# Tuning a minibinder against a plant ClpS domain

The binder covers a mostly helical surface on a ClpS core domain-containing adaptor protein from green plants. Two target helices and a short loop present a mix of nonpolar, charged and amide side chains. Every structure and outcome described here comes from computation, and no binding has been measured.

Target sequence: MAVLTKGSGKGGGILEKPVIEKATPGRESEFDLKKSRKTAPPYRVILHNDNYNKREYVVQVLMKVIPGMTLDNAVNIMQEAHHNGMSVVIICAQADAEDHCMQLRGNGLLSSIEPAGGGC

Starting binder, 93 residues: SLEDFMINLFGMTKKDFKAADKAAKEAAKNIDDDEKFNKAVLKAARILKKHKPVSKRQINALIRLWESLGDEYGENYAEAMIAILEAYAELLQ

Here is the predicted structure of the unmutated complex.
Amino acid sequence: MAVLTKGSGKGGGILEKPVIEKATPGRESEFDLKKSRKTAPPYRVILHNDNYNKREYVVQVLMKVIPGMTLDNAVNIMQEAHHNGMSVVIICAQADAEDHCMQLRGNGLLSSIEPAGGGC
Amino acid sequence: SLEDFMINLFGMTKKDFKAADKAAKEAAKNIDDDEKFNKAVLKAARILKKHKPVSKRQINALIRLWESLGDEYGENYAEAMIAILEAYAELLQ
């Protein structure tokens, strides 16, 4: 029972999570997904400084194309790229990183990706 | 553009953005006249208040952004925008 965090959460908030570290289950299929994610190499999406785009436009594009991007994080990323020449926008699977990079470039920003494996 | 950025963030109309921008420019022009400055600041802040609320964390991020935009838009305009955002935050409380 407690091992299967499924359950209709009756007892109270404690059971809200089923639990397990959750993960959530799906057991064999979830296990396979975790293993797969553990071995898949992550990629960094890099934003490079440019002097052609206005700073608020850079922030707007980051919020538009990067999922979960907050205004605060977008401002930080823009400022870091301005001051240091580049900033890491997000780290994600290669396919997603390529898509984000393409969208950033499609909006006129300078972006690239690089592997983020271990040594990073 | 600044217009698109602000319209999307606050969910405002193009008409209201232009009115808020005009008030911000008036505040910047009168930065040394406290009565005129504050009147223009409040006018712009009330326009922002008409629309969907922006969180305090987002307001703080916007202030940080405007602290860096003086070289693009003029120091007085950036100072006016910061004052407008501070007044807007007061109106939300």
């Amino acid at each position: 029972m407690a091992v299967l965090t499924k359950g209709s959460g009756k007892g109270g908030g404690i059971l809200e999570k089923p639990v397990i570290e959750k993960a959530t289950p799906g057991r064999e299929s979830e296990f396979d997904l975790k293993k797969s994610r553990k071995t898949a190499p992550p990629y960094r999406v890099i934003l490079h400084n440019d002097n052609y785009n206005k700073r608020e436009y850079v922030v707007q594009v980051l919020m538009k194309v990067i999922p979960g991007m907050t205004l605060d994080n977008a401002v930080n990323i823009m400022q870091e790229a301005h001051h240091n020449g580049m900033s890491v926008v997000i780290i994600c699977a290669q396919a997603d990183a390529e898509d984000h990079c393409m969208q950033l470039r499609g909006n006129g920003l300078l972006s690239s990706i690089e592997p983020a494996g271990g040594g990073c | 553009s600044l217009e698109d950025f602000m319209i999307n963030l606050f969910g405002m109309t193009k008409k209201d953005f232009k009115a808020a921008d005009k008030a911000a420019k008036e505040a910047a022009k009168n930065i040394d006249d406290d009565e005129k400055f504050n009147k223009a600041v409040l006018k712009a802040a009330r326009i922002l208040k008409k629309h969907k609320p922006v969180s305090k964390r987002q307001i703080n991020a916007l202030i940080r952004l405007w602290e860096s935009l003086g070289d693009e838009y003029g120091e007085n305009y950036a100072e006016a925008m910061i004052a407008i955002l501070e007044a807007y935050a007061e109106l939300l409380q």

One side of the site comprises target residues N53, K54, R55, E56, V59 and Q60, and the other L71, D72, V75, N76, M78 and Q79. The binder meets them with its first and fourth helices. Each design below makes one mutation in the binder and is compared with the best design so far, from which it is built.

## Design 1: A61D

Binder residue A61, in helix 4, rests against the target's L71 and D72. With aspartate here, the design ranks far lower than the start, and the mutation is dropped. No reliable bound structure emerges. The carboxylate probably crowds a tight space while facing the like charge of D72.

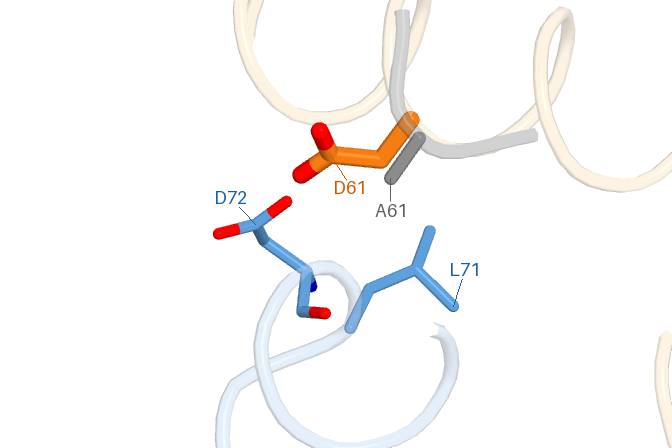
A61D beside target L71 and D72, with the old side chain in gray, the new one in orange and target residues in blue. Here and below, any dashes link polar atoms that lie close in one sampled model; the text follows the consensus of the predictions, so the two can differ.

## Design 2: Q58E

Q58, also in helix 4, lies against target L71. Replacing it with glutamate is predicted to boost binding, and Q58E is carried forward. E58 still touches L71, so the contacts do not explain the gain. The two side chains have nearly the same shape, which suggests an effect of charge.

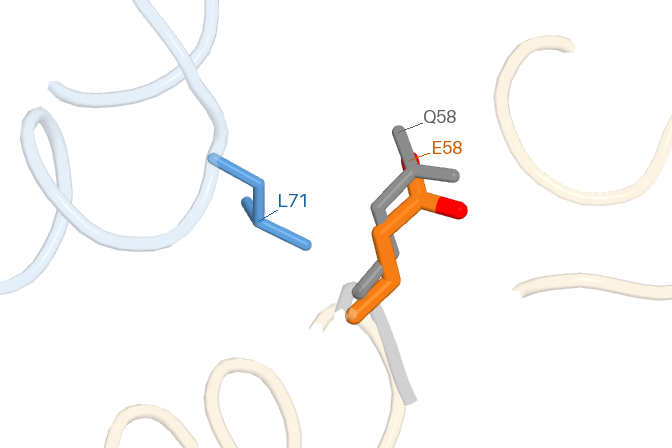
Q58E next to target L71.

## Design 3: Y73E

Y73 in helix 4 leans on target E56 and forms a hydrogen bond with it. Glutamate is computed to be highly unfavorable, and tyrosine stays. The variant cannot be placed on the target with confidence, plausibly because a ring bearing a hydrogen bond donor gives way to a charge that repels E56.

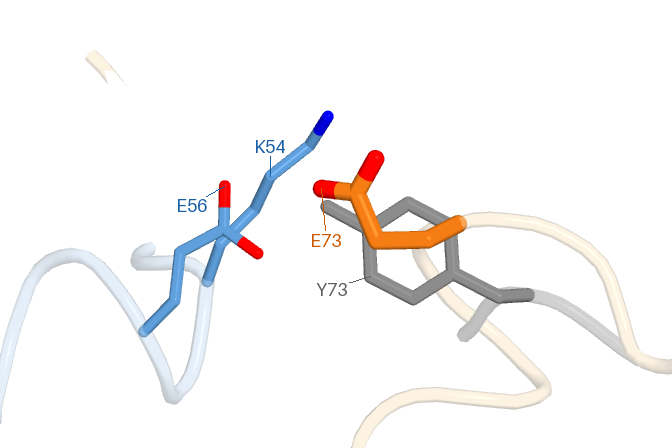
Y73E with target K54 and E56.

## Design 4: E72W

The binder's E72, in helix 4, contacts target K54 and R55, hydrogen bonds to the R55 backbone, and sits near the like charge of E56. With tryptophan, the modelled interaction gets weaker, so glutamate remains.

W72 keeps only the K54 contact. Elsewhere, binder R57 reaches target D72, and binder L65 trades target V75 for E56. Losing the hold on R55 seems to outweigh any relief from repulsion.

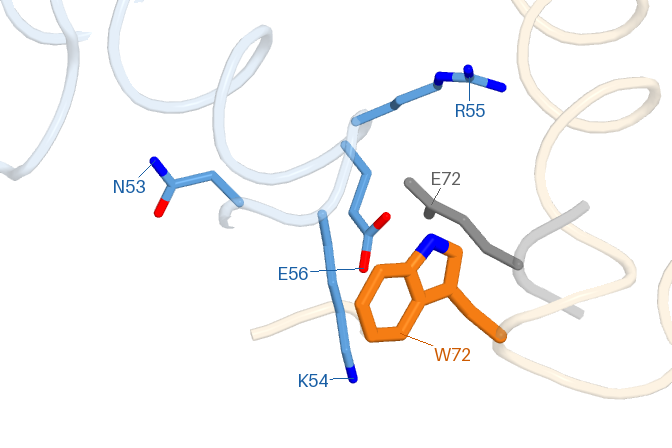
E72W among target N53, K54, R55 and E56.

## Design 5: D4T

D4, in helix 1, only grazes target Q60. The threonine variant ranks lower and is set aside. T4 brushes Q60 just as lightly, leaving the result unexplained by contacts. One possibility is that threonine, which branches close to the backbone, suits the start of this helix less well.

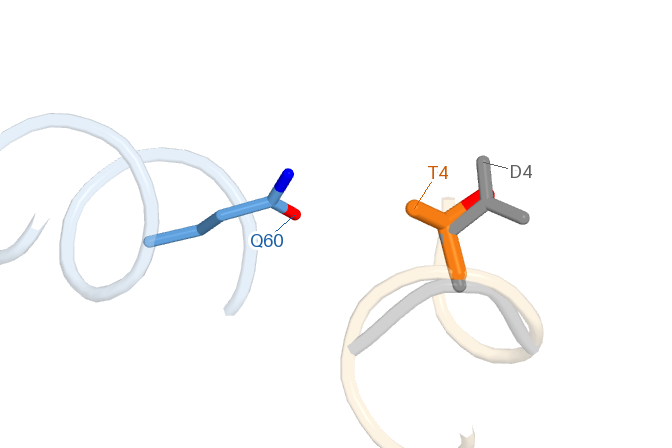
D4T near target Q60.

## Design 6: A61L

Leucine now replaces A61, the small side chain facing target L71 and D72. The mutation is predicted to diminish binding sharply and is not kept. As with aspartate, no dependable binding arrangement appears. Since a charged and a nonpolar replacement both fare badly, lack of room is the likely common cause.

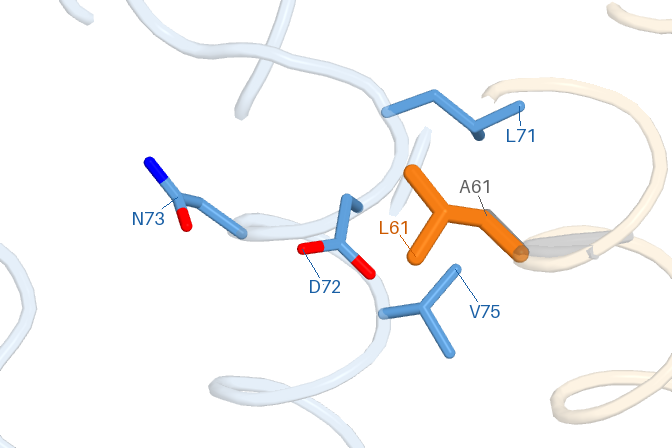
A61L laid onto the earlier design's pose, with target L71, D72, N73 and V75.

## Design 7: L69M

L69, in helix 4, sits against target R55. With methionine, the modelled interface improves, making Q58E/L69M the best design so far. M69 touches target E56 as well as R55, and binder R57 gains contact with target D72. The longer, unbranched side chain probably follows this surface more closely than leucine can.

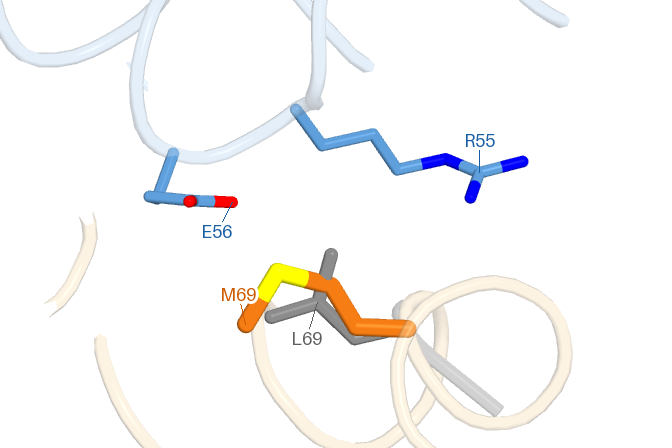
L69M alongside target R55 and E56.

## Design 8: S68Q

S68, in helix 4, uses its backbone to hydrogen bond with target R55. Glutamine leaves the ranking about the same, and serine is retained. The bond persists, as one made by the backbone can. Q68 adds contact with target Q79, and binder L65 with target E56, showing that extra contacts need not raise a design's rank.

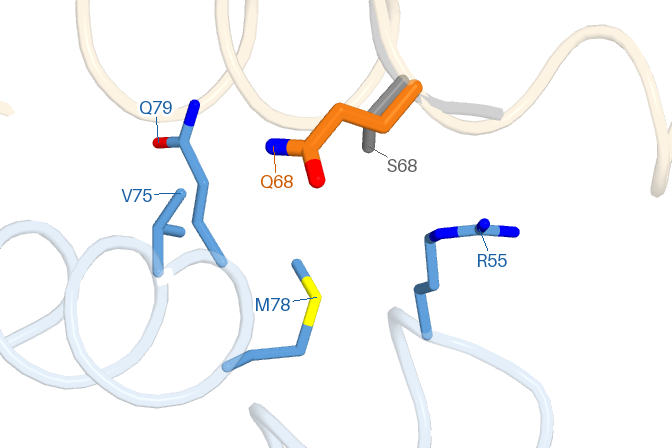
S68Q with target R55, V75, M78 and Q79.

## Design 9: V54L

V54 lies in a binder loop and makes no lasting contact with the target. Leucine is computed to be favorable, and V54L/Q58E/L69M becomes the best design so far. L54 does not engage the target consistently either. Any benefit is presumably indirect, perhaps through better packing of the loop leading into helix 4.

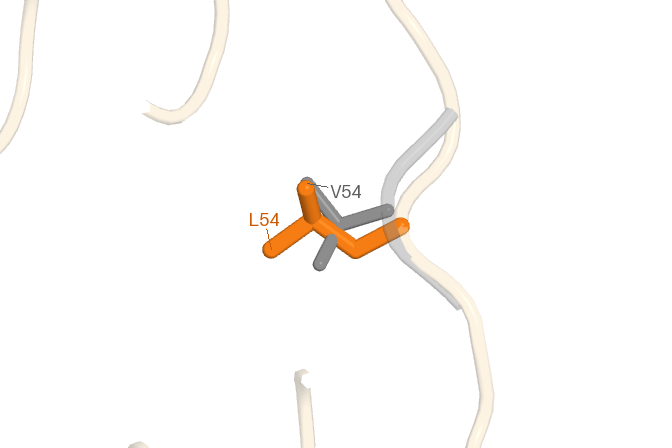
V54L with the old binder laid onto the new pose and no target residue close enough to draw.

## Design 10: I7V

I7, in helix 1, has no consistent partner on the target. Shortening it to valine makes little difference to predicted binding, so isoleucine stays. V7 likewise finds no partner. A salt bridge appears between binder R57 and target D72, without a net benefit.

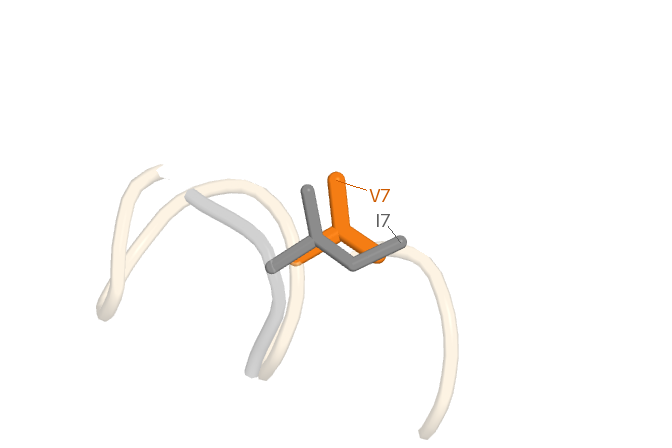
I7V, with no target residue near enough to show.

## Design 11: L2R

L2, in helix 1, makes only glancing contact with target E56. With arginine, the design ranks far lower and is discarded.

R2 does settle against E56, and binder R57 forms a salt bridge with target D72. However, binder Y73 no longer packs against E56, and binder E72 is no longer close to it. Arginine may disturb the arrangement around E56, or the binder may need leucine for its own packing. An opposite charge nearby is no guarantee of a gain.

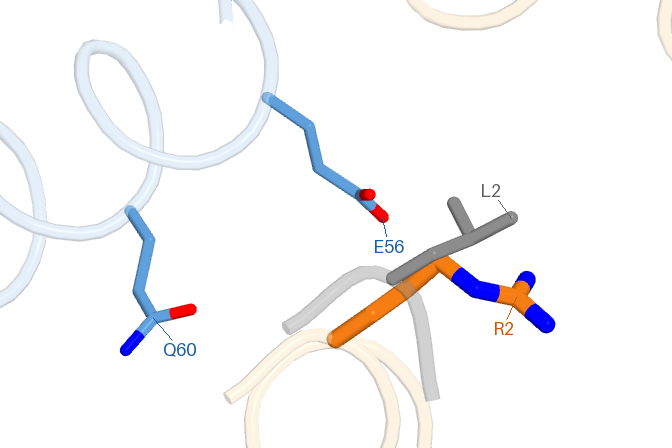
L2R beside target E56 and Q60.

## Design 12: F5N

F5, in helix 1, lays its ring against target E56, V59 and Q60. On mutation to asparagine, the modelled interface deteriorates severely, and phenylalanine is kept. N5 touches target E56 and Y57 but leaves V59 and Q60, while binder L9 loses target L71. A small polar amide apparently cannot fill the space that the ring occupies.

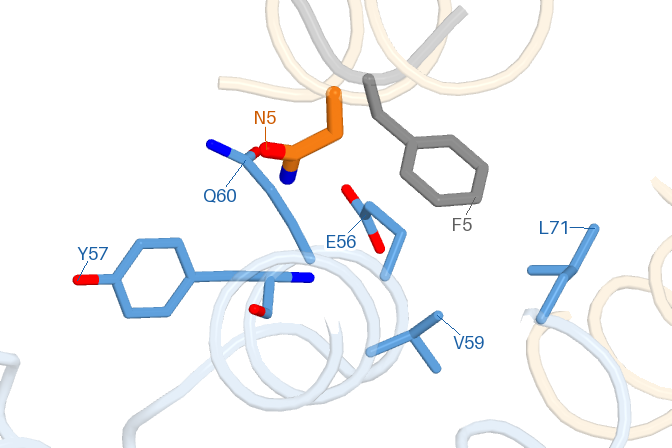
F5N with target E56, Y57, V59, Q60 and L71.

## Design 13: E79K

The binder's E79, in helix 5, has no stable contact with the target. Reversing its charge with lysine leaves the design roughly level, and the mutation is not adopted. K79 also stays out of the interface, which probably explains why either charge serves.

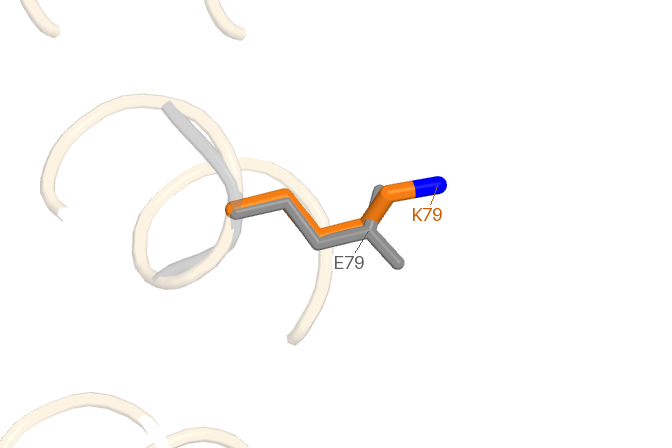
E79K, with no target residue within drawing range.

## Design 14: M69L

This mutation returns M69, which touches target R55 and E56, to leucine, now with V54L present. The modelled interaction gets weaker, so methionine stays. L69 reaches only R55, and binder E72 loses both its packing against R55 and its hydrogen bond to that residue's backbone. This agrees with design 7 and suggests that methionine also helps seat neighboring side chains.

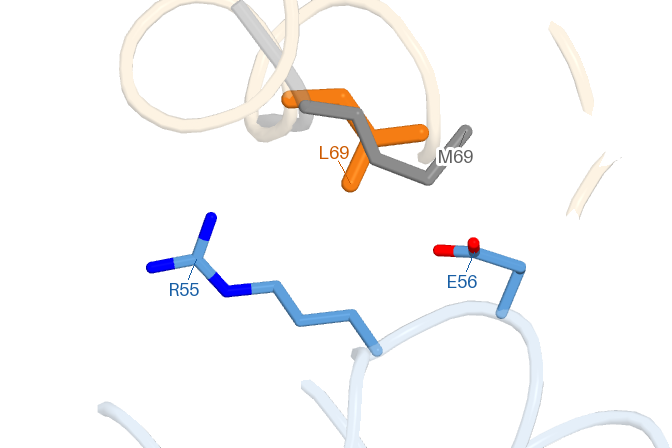
M69L next to target R55 and E56.

## Design 15: L62W

L62, in helix 4, meets target L71 in a nonpolar contact. Tryptophan is predicted to diminish binding greatly, and leucine is retained. W62 still touches L71, but binder F5 loses target E56. The bulky ring may shift helix 1 relative to the target.

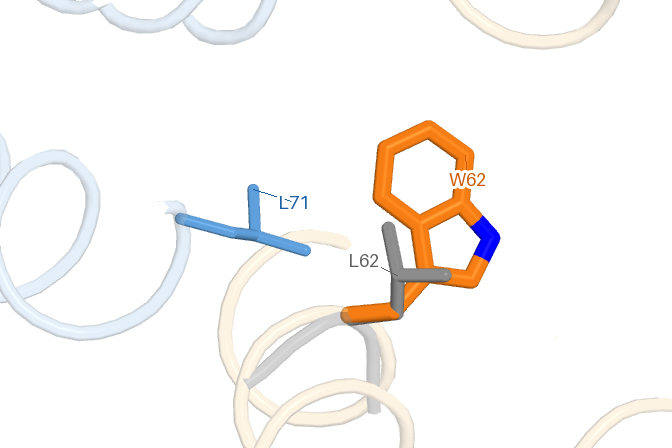
L62W against target L71.

## Design 16: F5R

Arginine takes the place of F5, whose ring covers target E56, V59 and Q60. The design ranks far below the best design so far and is not pursued. Its position on the target is uncertain, so no new contacts can be assigned. Together with F5N, this suggests that the position needs nonpolar bulk, which a possible charge pair with E56 cannot replace.

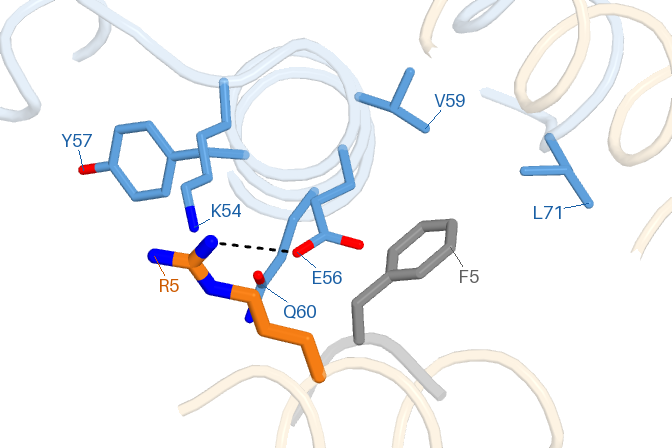
F5R amid target K54, E56, Y57, V59, Q60 and L71.

## The final design: V54L/Q58E/L69M

The best design overall is design 9, carrying V54L/Q58E/L69M. It ranks far higher than the start, and its interface is predicted with confidence.

Final sequence: SLEDFMINLFGMTKKDFKAADKAAKEAAKNIDDDEKFNKAVLKAARILKKHKPLSKREINALIRLWESMGDEYGENYAEAMIAILEAYAELLQ

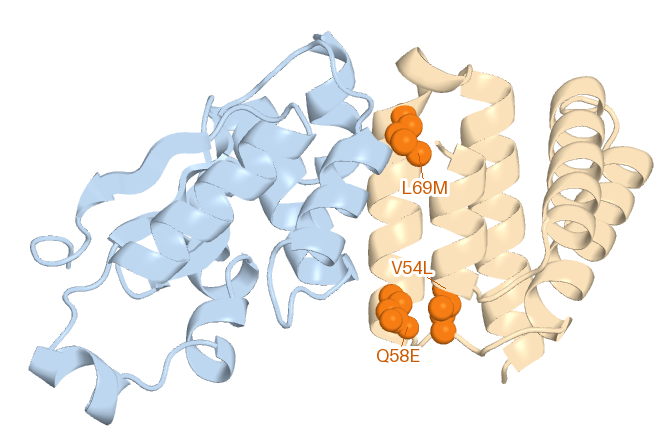
The whole final complex, with the target in pale blue, the binder in pale orange and the side chains of V54L/Q58E/L69M as orange spheres.

## What this target wants from a binder

The predictions favor a closely fitted nonpolar center. Binder F5 supplies an aromatic ring over target V59 and its neighbors, while binder L9, A61 and L62 gather around target L71, and binder L65 meets target R55 and V75. Among the residues tried, small alanine does best at position 61, medium-sized leucine at 62 and flexible methionine at 69.

Polar contacts surround this center. Target R55 is held by the binder's S68 backbone and by salt bridges from D71 and E72, and target E56 hydrogen bonds with binder Y73. Binder R64 engages target D72, N76 and Q79. Binder L9, R64, L65 and D71 are never mutated, so their roles rest on the modelled structure alone. The predictions also favor E58, L54 and D4 in the binder, for reasons the contacts leave open.

The changes to avoid are larger side chains at binder positions 61 and 62, polar or charged replacements for F5, arginine at 2, tryptophan at 72, and an acid at 73 facing target E56.